The target is a bacterial amidophosphoribosyltransferase, the enzyme that catalyses the first committed step of purine synthesis. The sequence used here may cover just one domain.

Target sequence: MPQKQEQRDIVAKMKLIPNKALTRGKTIIFLDDSIVRGTQMKDNTRDLREAGAARLHMRIACPPLLFPCHYLNFSQSRSTLELAARKAIVELEGSEKNIEDYLDPDSEKYKMMVGVIARNIGMDTLVYQRLQDLIEAIGLPKEKLCTHCWDGSSSF

The binder is a 72-residue miniprotein with two helices and two strands.

Starting sequence: MKELFEKAVYFMALNIMKQLGNKPPSKRIGSMIILFLSPDDGYSPSEEEVQEILKKAAKEARKQVEEERKNQ

The site runs along the target strand from T27 to D32, across R59, A61 and C62, and on to the stretch from V127 to I138. At the outset, the binder's second strand pairs with the target at T27, its first helix lies over L31 and A61, and its second helix follows V127 to I138. All structures and binding effects described here are computed, not measured.

## Trial 1: P45D

Binder P45 sits in the loop before the second helix and has no persistent contact with the target. With aspartate there, the design scores above the start and becomes the current lead. D45 rests against target H57, while binder Y43 gains target I29 and H57, and binder F36 gains target L22. Removing proline's backbone constraint may let the loop settle closer, though the aspartate itself could also contribute.

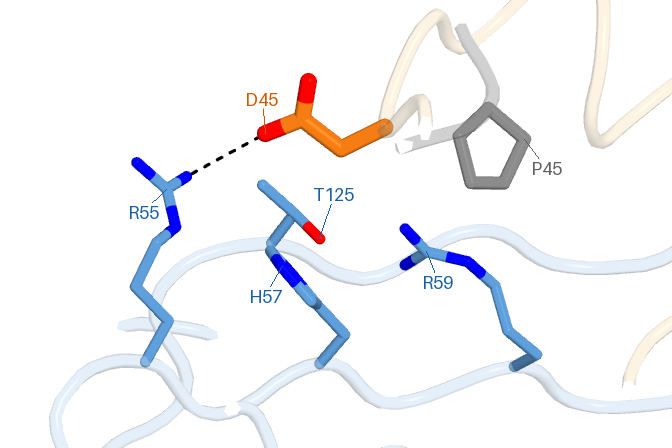
P45D near target R55, H57, R59 and T125, with the old side chain in gray, the new one in orange and target residues in blue. In every panel, a dashed line is a polar contact in that particular model; the discussion ignores those that don't recur across predictions.

## Trial 2: I29H

In the current lead, binder I29 on the first strand makes no stable contact with the target. Histidine scores about the same and is not kept. It only grazes target D33 and N73, probably too lightly for its polar ring to add anything.

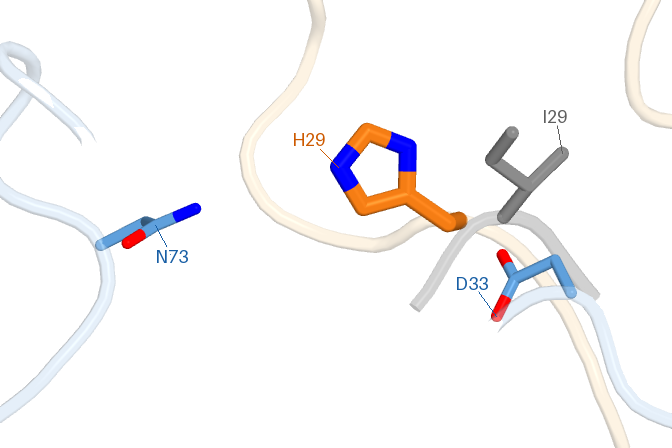
Binder mutation I29H beside target D33 and N73.

## Trial 3: I16L

Binder I16, in the first helix, lies against target D33, A61 and C62. Its isomer leucine scores above the current lead, so I16L is carried forward with P45D. Leucine keeps A61 and C62 but lets go of D33. Nearby, binder M12 trades target D33 for A61, while binder F5 loses target L31 and binder D45 loses target H57. Added contact is thus an unlikely explanation. Leucine lacks isoleucine's beta branch and may simply sit better in the helix.

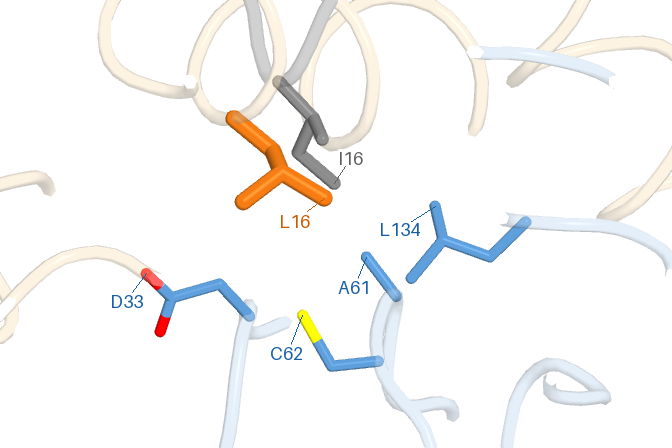
I16L with target D33, A61, C62 and L134.

## Trial 4: L54Y

Binder L54, in the second helix, touches target Q129 and hydrogen-bonds to it through its own backbone. Tyrosine scores far below the current lead, and leucine stays. Y54 reaches target R59, I60, V127, Y128 and Q129, with hydrogen bonds to the backbones of I60 and V127. That looks attractive, but binder M12 loses target A61 and binder Q51 loses target V127. The rigid ring may fit only by disturbing how both helices sit.

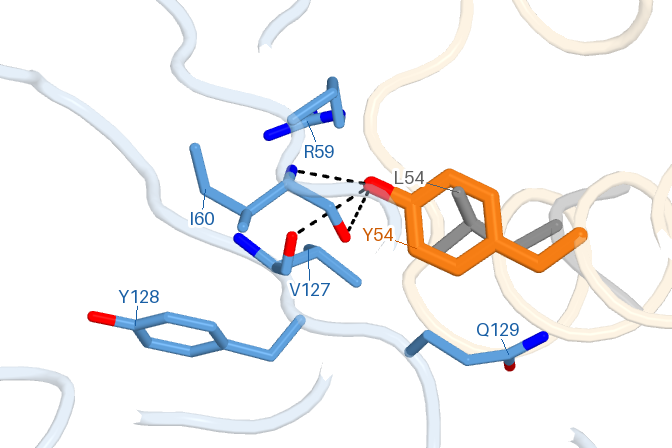
L54Y among target R59, I60, V127, Y128 and Q129.

## Trial 5: L54M

The same leucine against target Q129 now becomes methionine. The result is level with the current lead, which is unchanged. M54 preserves the backbone hydrogen bond and adds contact with target Y128, and binder K55 forms a salt bridge with target D133. A flexible chain of roughly leucine's size seems to be accommodated where an aromatic ring is not.

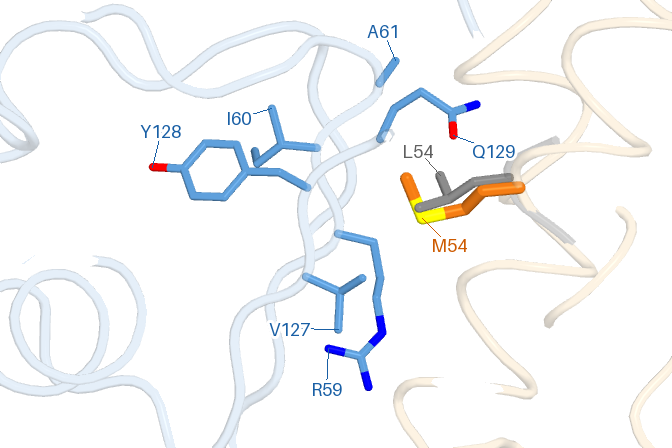
L54M with target R59 to A61 and V127 to Q129.

## Trial 6: F11L

Binder F11 is in the first helix, without a lasting partner on the target. Swapping it for leucine makes no appreciable difference, and F11 remains. Leucine finds no partner either, so the position appears to contribute little to the interface.

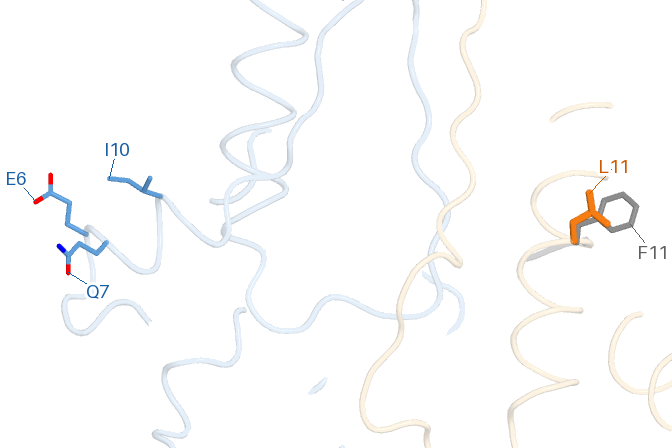
F11L shown with target E6, Q7 and I10.

## Trial 7: Q51N

Binder Q51, in the second helix, contacts target V127 and R130 and forms hydrogen bonds with R130 and the backbone of Y128. The shorter asparagine scores on a par with the current lead and is not adopted. N51 still touches R130 but loses V127 and the hydrogen bonds. Those bonds may be worth little overall, as often happens where water can replace them.

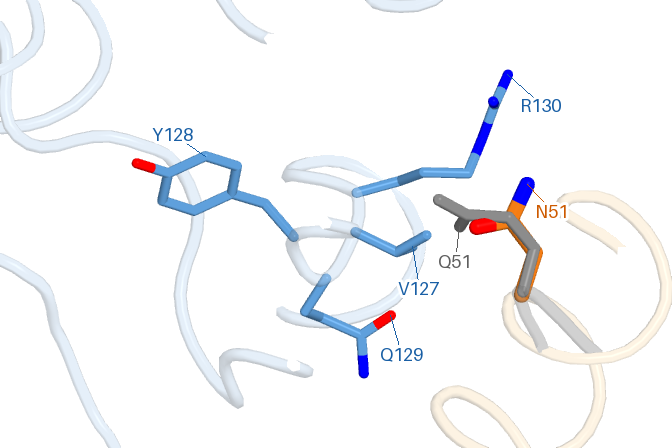
Q51N alongside target V127, Y128, Q129 and R130.

## Trial 8: L35G

Binder L35, in the second strand, pairs backbone to backbone with target I29. Glycine scores below the current lead and is dropped. G35 merely brushes target T27 to I29, and the hydrogen bond is gone. The effect spreads along the strand: binder I33 loses its backbone bond to target L31, and binder M32 leaves target F30 and M41. Glycine is flexible and a poor strand former, so it probably loosens the pairing.

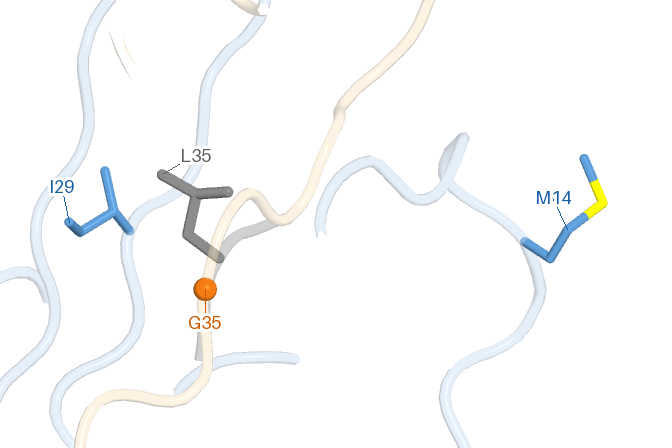
L35G near target M14 and I29.

## Trial 9: Q51I

Binder Q51, which touches target V127 and hydrogen-bonds to Y128 and R130, is changed to nonpolar isoleucine. This scores much like the current lead, so glutamine stays. I51 retains only the contact with R130. Together with asparagine, this suggests that the predicted binding does not depend on glutamine's hydrogen bonds.

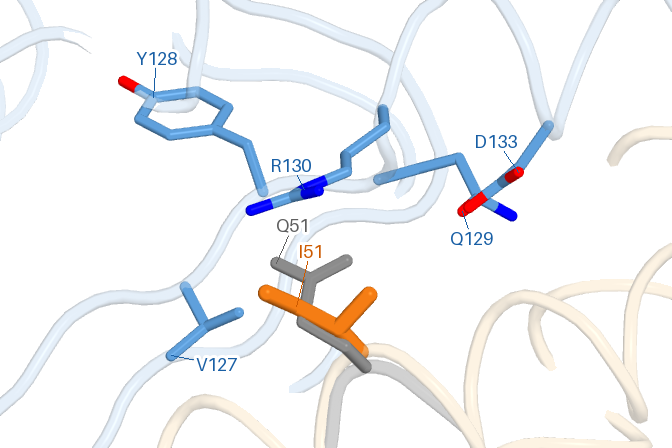
Q51I with target V127 to R130 and D133.

## Trial 10: Q64N

Binder Q64 lies late in the second helix and does not engage the target consistently. Asparagine scores neither above nor below the current lead to any real degree and is set aside. It also stays clear of the target, presumably why the shorter amide makes no difference.

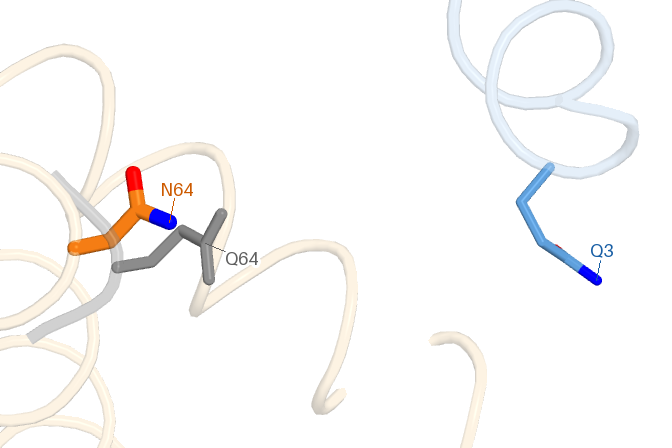
Q64N shown with target Q3.

## Trial 11: A58L

Binder A58, in the second helix, makes glancing contact with target Q129 and A137. Enlarged to leucine, it scores below the current lead, and alanine is retained. L58 presses against target Q129 and L134, and binder M17 gains target A137. These contacts alone do not explain the loss, but the gap may be too narrow to take leucine without strain.

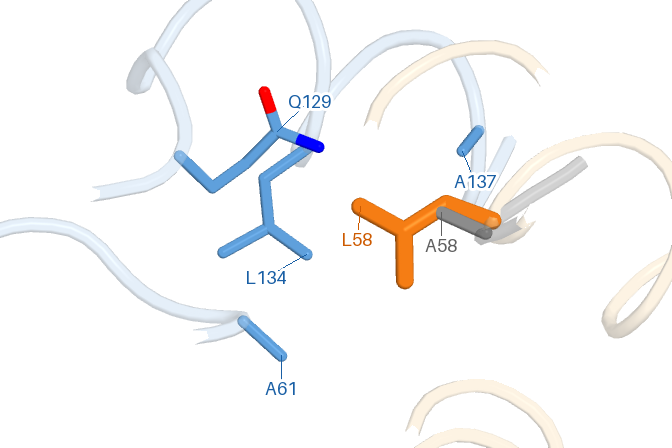
A58L among target A61, Q129, L134 and A137.

## Trial 12: L37A

Binder L37, in the second strand, shares a backbone hydrogen bond with target T27 and lies against T27 and I29. Trimming it to alanine leaves the outcome essentially unchanged, and the mutation is not kept. A37 gives up the packing but holds the hydrogen bond, which suggests that the backbone matters more than the side chain here.

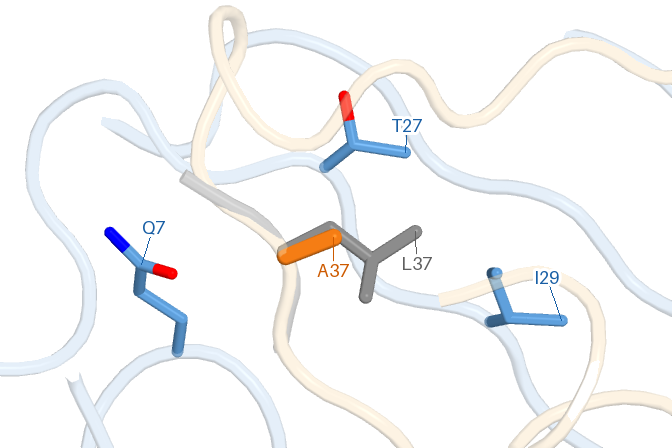
L37A beside target Q7, T27 and I29.

## Trial 13: L16M

Binder L16, in the first helix, contacts target A61 and C62. Methionine roughly matches the current lead, so leucine remains. M16 extends to target D33 and L134 as well, with no evident benefit. Like leucine, it has no beta branch, consistent with the idea that fit within the helix matters more than reach.

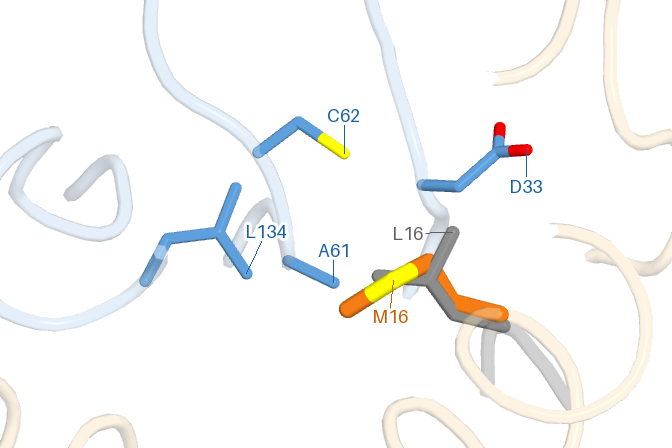
Binder mutation L16M with target D33, A61, C62 and L134.

## Trial 14: A8V

Binder A8, in the first helix, only skims target L31. Valine scores above the current lead, and A8V joins P45D + I16L. V8 sits against target A61, and the binder shifts on the target. Binder F5 moves from target I29 and R59 to A61 and C62, binder L4 gains target I138, and binder M12 leaves target D32. The gain probably reflects this reseating of the helix on more hydrophobic surface, beyond valine's own contact.

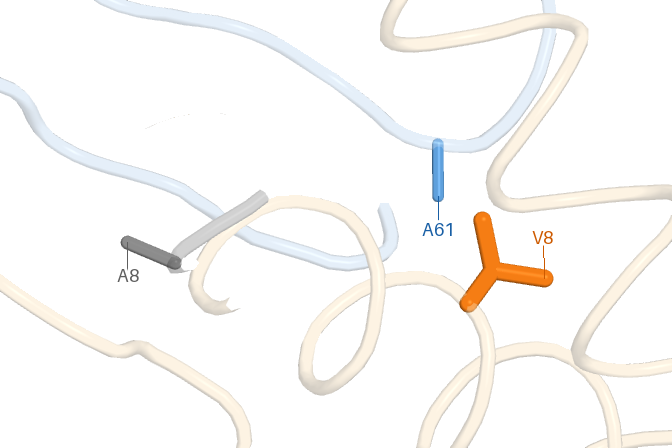
A8V beside target A61, with the old binder superimposed on the new pose.

## Trial 15: K55R

Binder K55, in the second helix, forms a salt bridge with target D133. Arginine scores about even with the current lead and is not carried forward. R55 touches D133 without the salt bridge, and binder I34 loses target L16. That particular charge pairing seems dispensable, although both residues tried are positive.

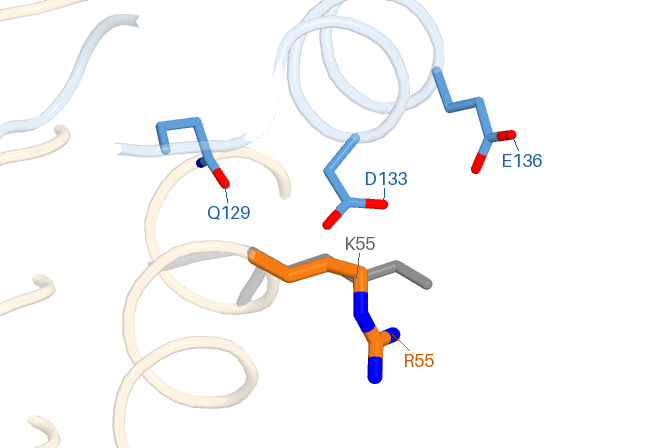
K55R near target Q129, D133 and E136.

## Trial 16: F5L

Binder F5, in the first helix, now nestles among target A61, C62, L134 and W150. Leucine brings no clear change from the current lead, so phenylalanine stays. L5 keeps A61, C62 and L134 and exchanges W150 for Y71. Binder M1 picks up target W150, while binder E6 comes close to the like-charged target D33. A smaller hydrophobic residue apparently serves, perhaps with minor gains and losses cancelling.

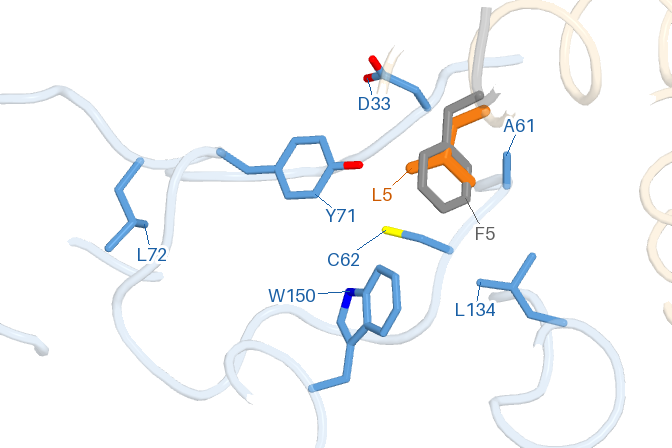
F5L with target A61, C62, Y71, L134 and W150.

## The resulting design

The best design is P45D + I16L + A8V. It scores far above the start, and its interface is predicted with confidence.

Final sequence: MKELFEKVVYFMALNLMKQLGNKPPSKRIGSMIILFLSPDDGYSDSEEEVQEILKKAAKEARKQVEEERKNQ

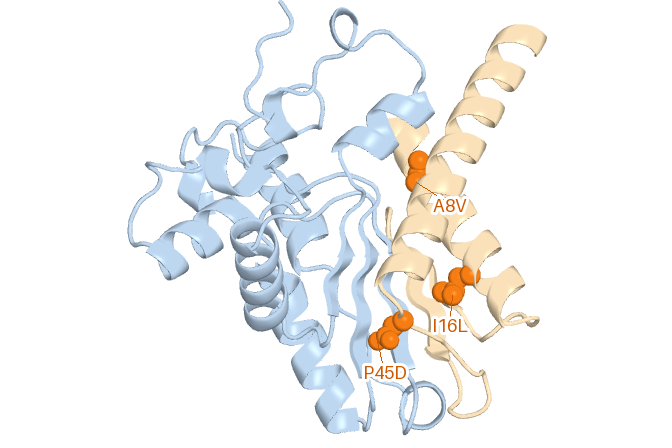
The final complex, with the target in pale blue, the binder in pale orange and the side chains of P45D + I16L + A8V as orange spheres.

## What this target wants

The predictions favor a binder strand that extends the target's sheet, with binder I33, L35 and L37 paired to target L31, I29 and T27. Alanine is tolerated at 37, where the pairing survives, but glycine at 35 is best avoided.

On the first helix, they favor hydrophobic side chains: valine over alanine at 8, against target A61, and phenylalanine or leucine at 5, against target A61, C62 and L134. Leucine or methionine is preferred to isoleucine at 16, although that comparison predates the shift in pose, and binder L16 ends up against target I29. In the loop, aspartate is preferred to proline at 45, lying with binder Y43 against target H57.

Along the second helix, the predictions favor modest size: leucine or methionine rather than tyrosine at 54, and alanine rather than leucine at 58. Both bulkier residues add contacts yet weaken predicted binding. Binder positions 51 and 55 accept the substitutions tried despite losing polar bonds, and the mutations at 11, 29 and 64 make little difference.